# Minibinder design against Akkermansia glycaniphila ferritin

The target is ferritin from Akkermansia glycaniphila.

Target sequence: MLADNPNFNFMMNQTIINSINEQVKLEMDSANLYLSMSSAMHEAGLTGAAHWLRVQYREENDHALRLIDYLIARDAKIVVPAVDAPQYDAKTACEIFELALEHERLVTRSVNNMVALAKQEGDYATEIFLQWYVTEQVEEEQNVTDIIHKLRLARDCGQSLLLIDAELAKRAYVPQASQG

Starting binder: GLVEFYRSLTPKEQEIFFAASLLLKPEDPESHAFLRKVMIEKFGLSEEKARRLVRYQAEHQEEFRRLRRAGLQ

The predicted pose of the binder on its target:
């Protein structure tokens, strides 16, 4: 009876499976980028920024695992990717966070493309699943934008930079189970 | 029971209920809130329908998952 309903036994399209596995790579590359930026801020003496970026590194890995868990739930093949080495010229805190925003915009476009694909293929479960990422990207772009604004207001003032750094140090990592 | 509940749903609601079977963490209030929000804002369900779908999934998730796996044989 339930097995006669095409929506009850819907199999995931291979193109969508491939797209999600590509997103796993993008999220893991993102984690590696944030870890590199964290190291750079630590070397610059901005340990609050380094901490903030280290938390972002952990969250990007959680984003990759959330995609993998979804593939498991759909009985789809998982491809654990090679991760690219970060390459960038950014040096200052402002430049690092501007690069982070540029990167988050790339991720947002990738998420939006996956939503469009899921919609085209009539995969409601994937479309619903991806709404978490859509919402997350709005927040990630806003958070980074707010930090950039503060860093621009600080300009070359070391005291202002150190106050911003102290605020960044307050970021808490929220484990995946609590991110819902 | 579950079979009768599922049959009472529209085809669109059945797809959404299937999605909930994959995504809902029954013990996590934030997971409930996320699914209700998406159901209302993206898929146009009433608040009452969204609450009912999420609650019924939380109560019957393991049974629904077992029936789904059995139907994939």
């Amino acid at each position: 009876m339930l097995a006669d309903n095409p929506n009850f036994n819907f199999m995931m399209n291979q193109t969508i499976i491939n797209s999600i596995n590509e997103q796993v790579k993008l999220e893991m590359d993102s984690a590696n980028l944030y870890l590199s930026m964290s190291s750079a801020m630590h070397e610059a003496g901005l340990t609050g920024a380094a901490h903030w970026l280290r938390v972002q590194y952990r969250e990007e890995n959680d984003h990759a695992l959330r995609l993998i868990d979804y593939l498991i739930a759909r009985d789809a093949k998982i491809v654990v990717p090679a991760v690219d080495a970060p390459q960038y010229d950014a040096k200052t805190a402002c430049e690092i966070f501007e690069l982070a925003l540029e990167h988050e915009r790339l991720v947002t476009r990738s998420v939006n493309n996956m939503v469009a694909l899921a919609k085209q293929e009539g995969d409601y479960a994937t479309e619903i699943f991806l709404q978490w990422y859509v919402t997350e990207q709005v927040e990630e772009e806003q958070n980074v934008t707010d930090i950039i604004h503060k860093l621009r207001l600080a300009r070359d003032c070391g005291q202002s930079l150190l106050l911003i750094d102290a605020e960044l140090a307050k970021r808490a990592y929220v484990p995946q189970a609590s991110q819902g | 029971g579950l079979v009768e509940f599922y049959r009472s749903l529209t085809p669109k609601e059945q797809e959404i209920f299937f999605a909930a079977s994959l995504l809902l963490k029954p013990e996590d209030p934030e997971s409930h809130a996320f699914l209700r929000k998406v159901m209302i804002e993206k898929f146009g369900l009433s608040e009452e329908k969204a609450r009912r779908l999420v609650r019924y999934q939380a109560e019957h998730q393991e049974e629904f998952r077992r029936l789904r796996r059995a139907g994939l044989q």

All structures and all shifts in binding described here are computational predictions, with no measurement to confirm them.

## Design 1: R7D/L22F/F34L/F43H

R7D/L22F/F34L/F43H is a poorer predicted binder than the starting design, which remains the incumbent. In the starting binder, R7 (helix 1) lies against target M1, and L22 (helix 2) against target A73 and R74. On binder helix 3, F34 meets target Q131 and W132, while F43 covers target Y124, E127 and I128. Lost aromatic packing may matter, but the variant has no reliable pose and no single change can be blamed.

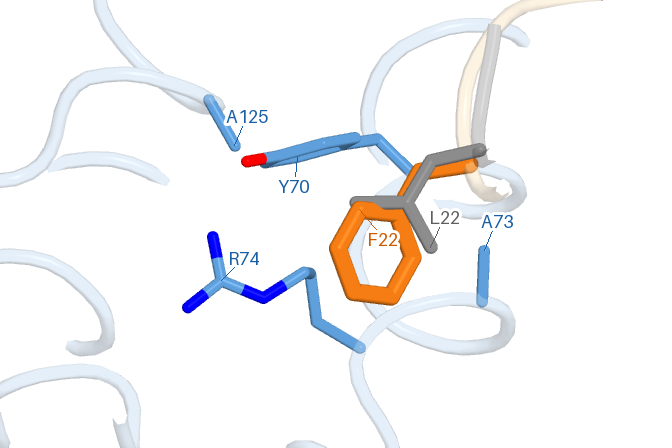
L22F near target Y70, A73, R74 and A125, with the old side chain gray, the new one orange and target residues blue. Throughout, dashed lines are the polar contacts of just the one model drawn; the discussion ignores those that don't recur across predictions.

## Design 2: L22F

With L22F alone, the modelled interface improves. The ring rests on target R74, where the leucine touched both A73 and R74, and its flat face plausibly suits the long arginine side chain. Elsewhere, binder Y6 gains a hydrogen bond to target N5, and binder F18 and L72 reach target F8 and F10 respectively, although binder P11 loses its backbone bond to target N7. This design becomes the incumbent.

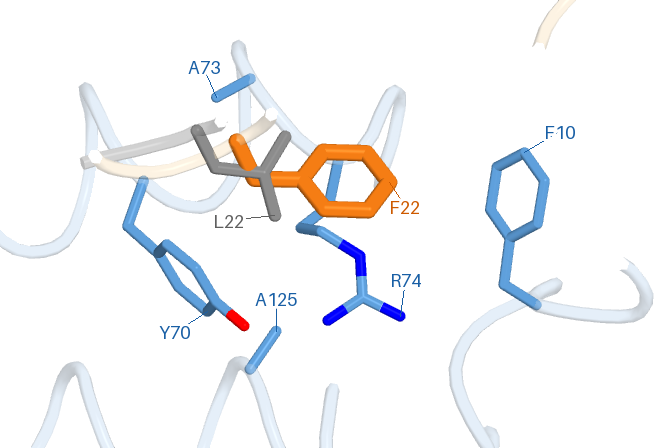
L22F with target F10, Y70, A73, R74 and A125.

## Design 3: L23I/M39L/R68Y

The predicted effect of L23I/M39L/R68Y is negative, and the incumbent stays. On binder helix 2, I23 keeps the leucine's contacts with target I128 and F129 but gives up Y70 and A125. Binder L39 (helix 3) only grazes target I128, where methionine had no stable partner. On helix 4, binder Y68 adds target F10 to the arginine's contact with F8. These mixed shifts do not single out a cause.

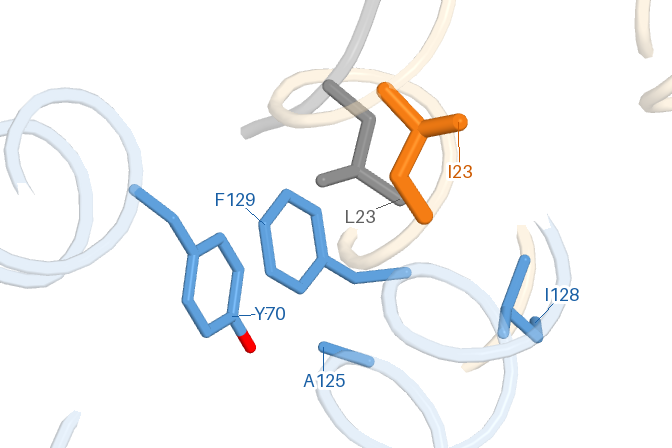
L23I with target Y70, A125, I128 and F129.

## Design 4: Y6F/E30T/V38Y

Y6F/E30T/V38Y weakens the modelled interaction, yields no dependable pose and is dropped. Binder Y6 sits against target L2 and F8 and hydrogen-bonds to N5, a bond that a phenylalanine side chain cannot make. On helix 3, binder E30 touches target Q179, and V38 fits against target I128 and Q131. Either the missing hydroxyl or the added bulk at position 38 could contribute.

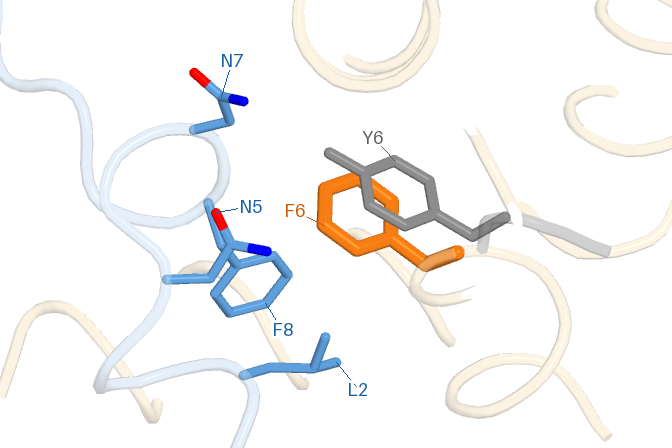
Y6F with target L2, N5, N7 and F8.

## Design 5: F22N/F34P/F64W

F22N/F34P/F64W is a far poorer predicted binder, with no trustworthy pose, and is set aside. The changes remove binder F22's ring from target R74, take binder F34's ring off target I128, Q131 and W132, and enlarge binder F64 (helix 4) beside target L2 and F8. Proline also lacks the backbone NH used in helical hydrogen bonds, so helix 3 itself may suffer.

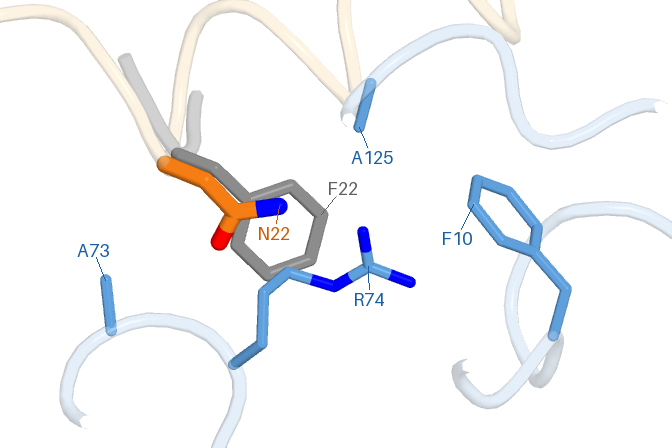
F22N with target F10, A73, R74 and A125.

## Design 6: Q14M/D28A/F43W/R68K

Under Q14M/D28A/F43W/R68K the modelled interface deteriorates sharply, so the incumbent stands. Binder Q14 (helix 2) hydrogen-bonds to target N5, while binder D28, in a loop, only brushes target Q179 and G180. Tryptophan needs more room than F43 occupies on target Y124, E127 and I128, and lysine offers target F8 no flat group like that of R68. Without a reliable pose, these remain possible causes only.

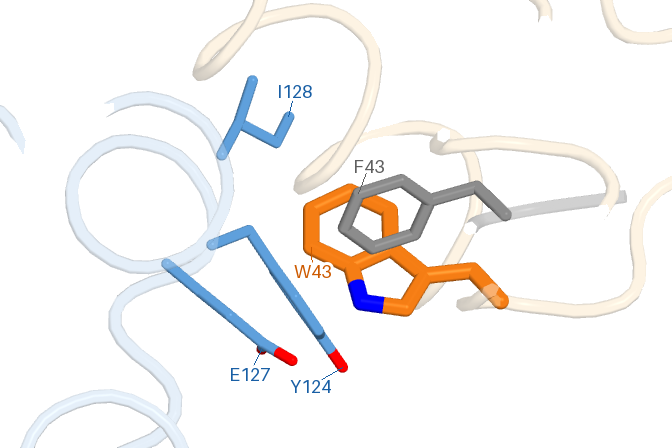
F43W with target Y124, E127 and I128.

## Design 7: Q14M

On its own, Q14M has a negative predicted effect and is not kept. The glutamine's hydrogen bond to target N5 disappears, and methionine finds no lasting contact. Binder R7 also leaves target M1, binder E15 loses its bond to target N7, and binder R68 leaves target F8. The amide seems to help hold the target's N-terminal segment in place.

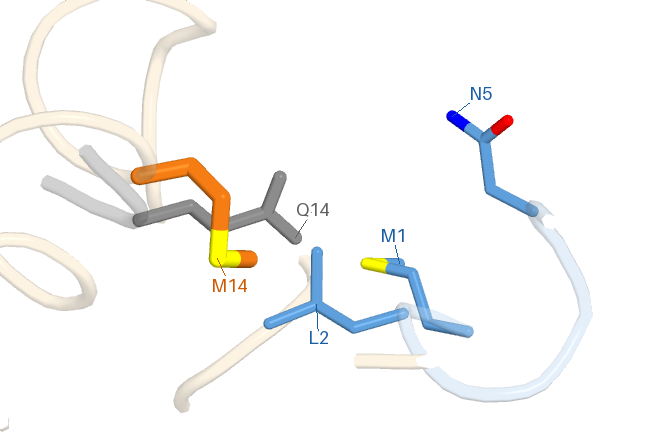
Q14M with target M1, L2 and N5.

## Design 8: L23I/R68Y

L23I/R68Y strengthens the modelled interaction and becomes the incumbent. Binder I23 again narrows its contacts to target I128 and F129. Binder Y68 spreads over target L2, A3, F8 and F10, a nonpolar patch that plausibly suits a ring better than an arginine. Binder K25 gains a salt bridge to target D69 and binder R69 reaches target F10, though binder L67 leaves target L2.

The pair shares the credit. Design 3 differs only by M39L, so that change appears unfavorable in this background.

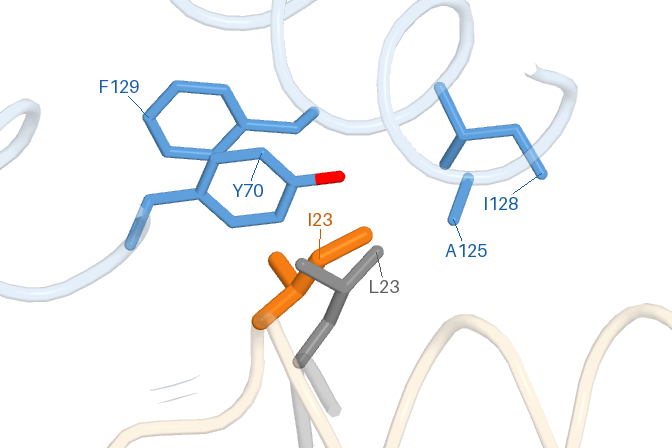
L23I with target Y70, A125, I128 and F129.

## Design 9: F34W/M39L

The modelled interface deteriorates with F34W/M39L, and the pair is not carried forward. Locally, both changes add contact: binder W34 keeps target Q131 and W132 and hydrogen-bonds to T135, while binder L39 now rests on target I128. However, the pose shifts. Binder F22 comes off target F10 and R74, binder F18 moves onto target A73 and R74, and binder E15 approaches the like-charged target D123. That rearrangement may outweigh the local gains.

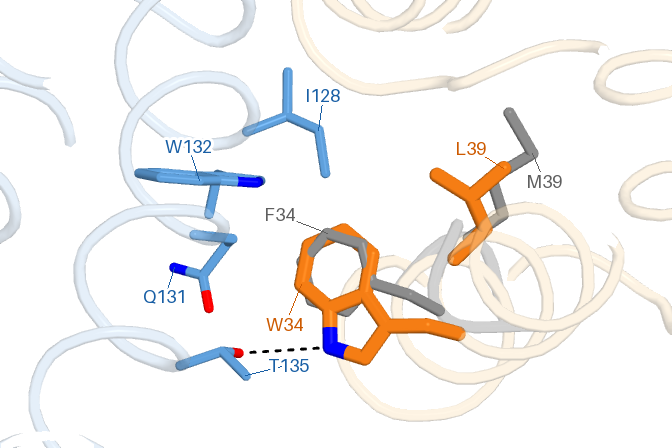
F34W/M39L with target I128, Q131, W132 and T135, the old binder laid onto the new pose.

## Design 10: K12E

K12E leaves predicted binding essentially unchanged, and the incumbent keeps its lysine. Neither side chain at this helix 2 position has a stable target partner, which probably explains why reversing the charge matters little. Binder L72 picks up target A3, while binder E15 stops packing against target N7.

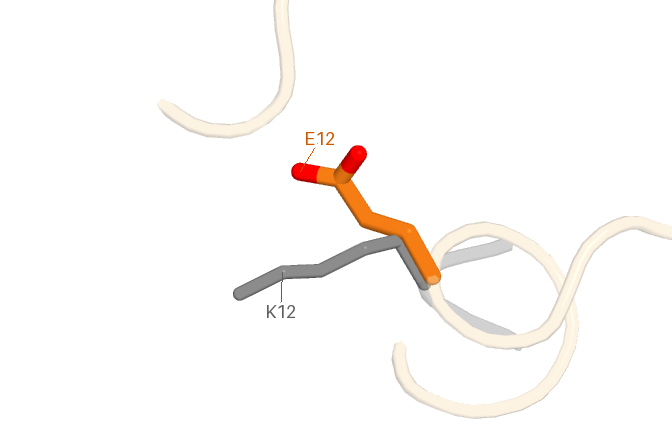
K12E, with no target residue near enough to be drawn.

## Design 11: K25R/F34W/K42M

K25R/F34W/K42M is a better predicted binder and takes over as the incumbent. In the binder's loop, R25 keeps the salt bridge to target D69, adds contact with S178, and no longer shows the lysine's close approach to the positive target R66. Binder W34 extends the ring's reach from target Q131 and W132 to I128. Binder M42 (helix 3) settles on target Q131, which lysine only skimmed.

Binder E15 loses its hold on target N7, but binder F18 gains target A125. Fuller packing and less repulsion may both help, and no change is isolated.

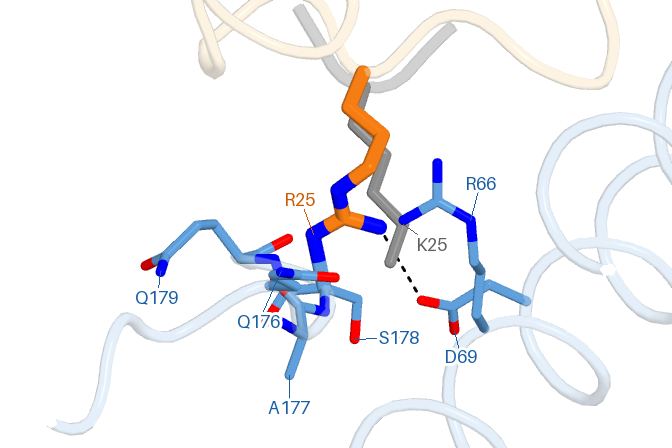
K25R with target R66, D69, Q176, A177, S178 and Q179.

## Design 12: F22N/R25Q/E27K/F64L

With F22N/R25Q/E27K/F64L the modelled interaction gets much weaker, no credible pose emerges, and the incumbent holds. A small polar asparagine is unlikely to replace binder F22 on target Y70, A73 and R74. Neutral Q25 cannot form the salt bridge to target D69, and leucine removes binder F64's ring from target L2 and F8. Binder E27, in the loop, has no regular contact to lose.

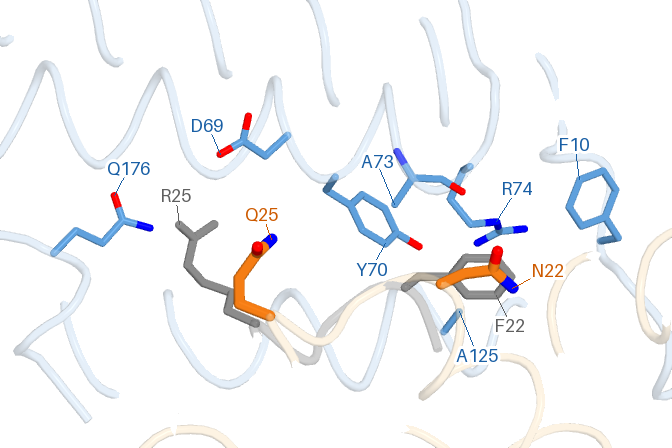
F22N/R25Q with target F10, D69, Y70, A73, R74, A125 and Q176.

## Design 13: F18L/L67I/G71N/L72I

The predicted effect of F18L/L67I/G71N/L72I is strongly negative, and the changes are discarded. Binder F18 (helix 2) bridges target N7 and F8 to Y124 and A125, whereas leucine reaches only F8. On binder helix 4, I67 keeps target L2 but loses F8, N71 firms up a faint contact with target A3, and I72 loses target M11 and only grazes D75. Binder Q14 and E15 regain hydrogen bonds to target N5 and N7, apparently too little to offset the thinner packing.

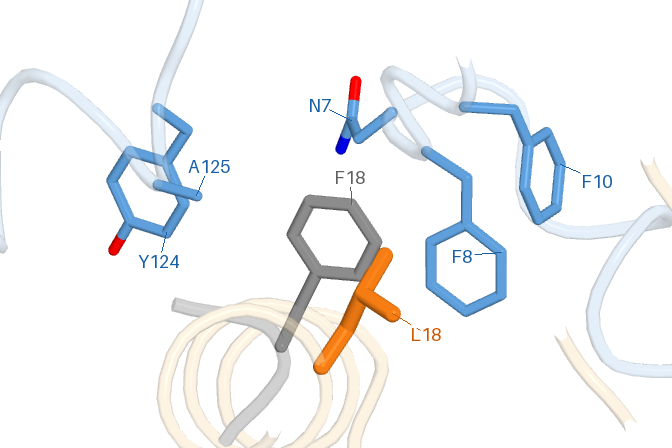
F18L with target N7, F8, F10, Y124 and A125.

## Design 14: I16L/A19G/M39L/M42K

I16L/A19G/M39L/M42K improves the modelled interface and becomes the incumbent. On binder helix 2, L16 adds target Y124 to the isoleucine's contact with I128, while G19 trades alanine's packing on target A125 for light contact with A125, I128 and F129. Binder L39 reaches target I128, which methionine did not hold, and the restored K42 only skims target Q131.

The pose shifts, bringing binder K12 onto target Y124 and binder E15 onto target F10, though near the negative D123. Binder F18 and F64 leave target F8, and binder F22 leaves target R74. Losing the methyl at position 19 may let the helices reseat, which could explain why M39L is tolerated here, but that is untested.

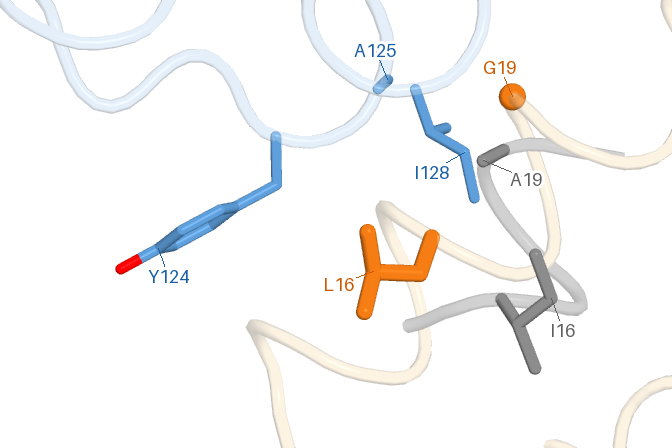
A19G/I16L with target Y124, A125 and I128.

## Design 15: L16V/V38Y

L16V/V38Y makes a much poorer predicted binder and is rejected. The shorter binder V16 hardly reaches target Y124 and I128, and binder Y38 touches the same target I128 and Q131 as valine despite its bulk. Binder W34 loses target W132 and its hydrogen bond to T135, and binder E15 leaves target A125. The large ring may push helix 3 out of place. V38Y also appears in design 4, but never alone.

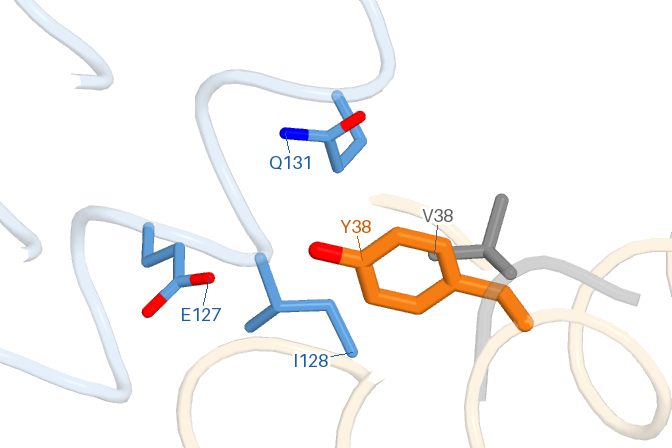
V38Y with target E127, I128 and Q131.

## Design 16: R25K

R25K is about neutral for predicted binding, so the incumbent retains arginine. In this pose binder R25 only brushes target A177, and lysine has no persistent contact. The earlier salt bridge to target D69 therefore seems dispensable here.

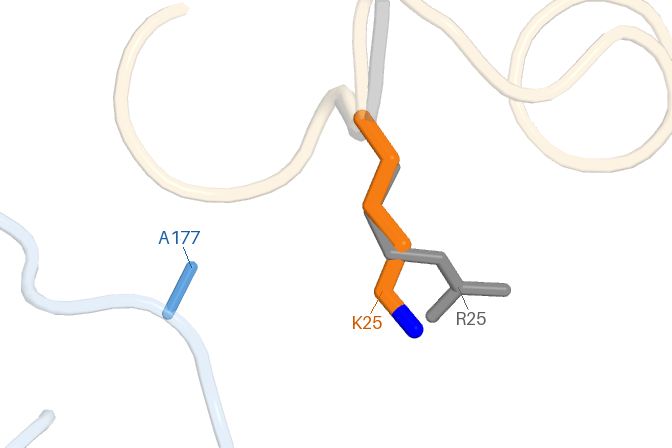
R25K with target A177.

## The final design

Design 14 is the best overall and a far better predicted binder than the start, with a confidently modelled interface. It carries I16L/A19G/L22F/L23I/K25R/F34W/M39L/R68Y.

Final binder: GLVEFYRSLTPKEQELFFGASFILRPEDPESHAWLRKVLIEKFGLSEEKARRLVRYQAEHQEEFRRLYRAGLQ

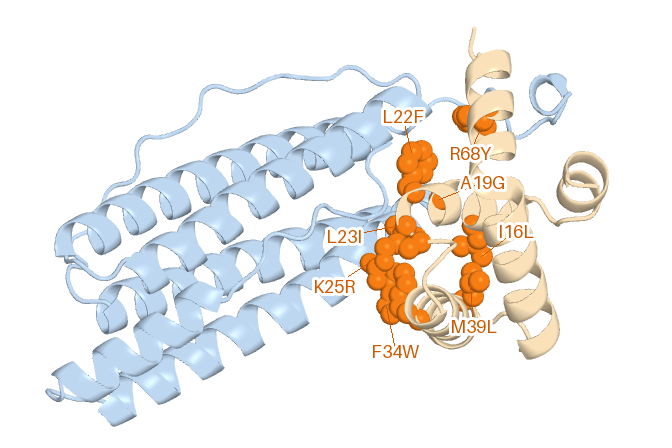
The whole final complex, with the target pale blue, the binder pale orange and side chains that differ from the start as orange spheres.

## What the target wants

The predictions favor nonpolar packing around target I128, supplied by binder L16, I23, L35, V38, L39 and F43. They also favor aromatic rings nearby: binder F18 on target A73, R74 and A125, F22 on target Y70, A73 and F129, F43 on target Y124, and W34 on target Q131 and W132 with a hydrogen bond to T135. L22F is the only gain shown in isolation, and the benefit of L39 is uncertain and appears to depend on its neighbors.

At the target's N-terminus, the models favor binder Y6, F64 and L67 against L2, binder Y68 against F8, and a polar Q14 that can bond to N5 or N7. The charge at binder position 12 and the choice of arginine or lysine at 25 matter little where tested.

The predictions argue against methionine at binder position 14. On evidence from combined changes only, they also disfavor smaller side chains at 16, 18 and 22, tyrosine at 38, proline at 34, and replacing F43 or F64.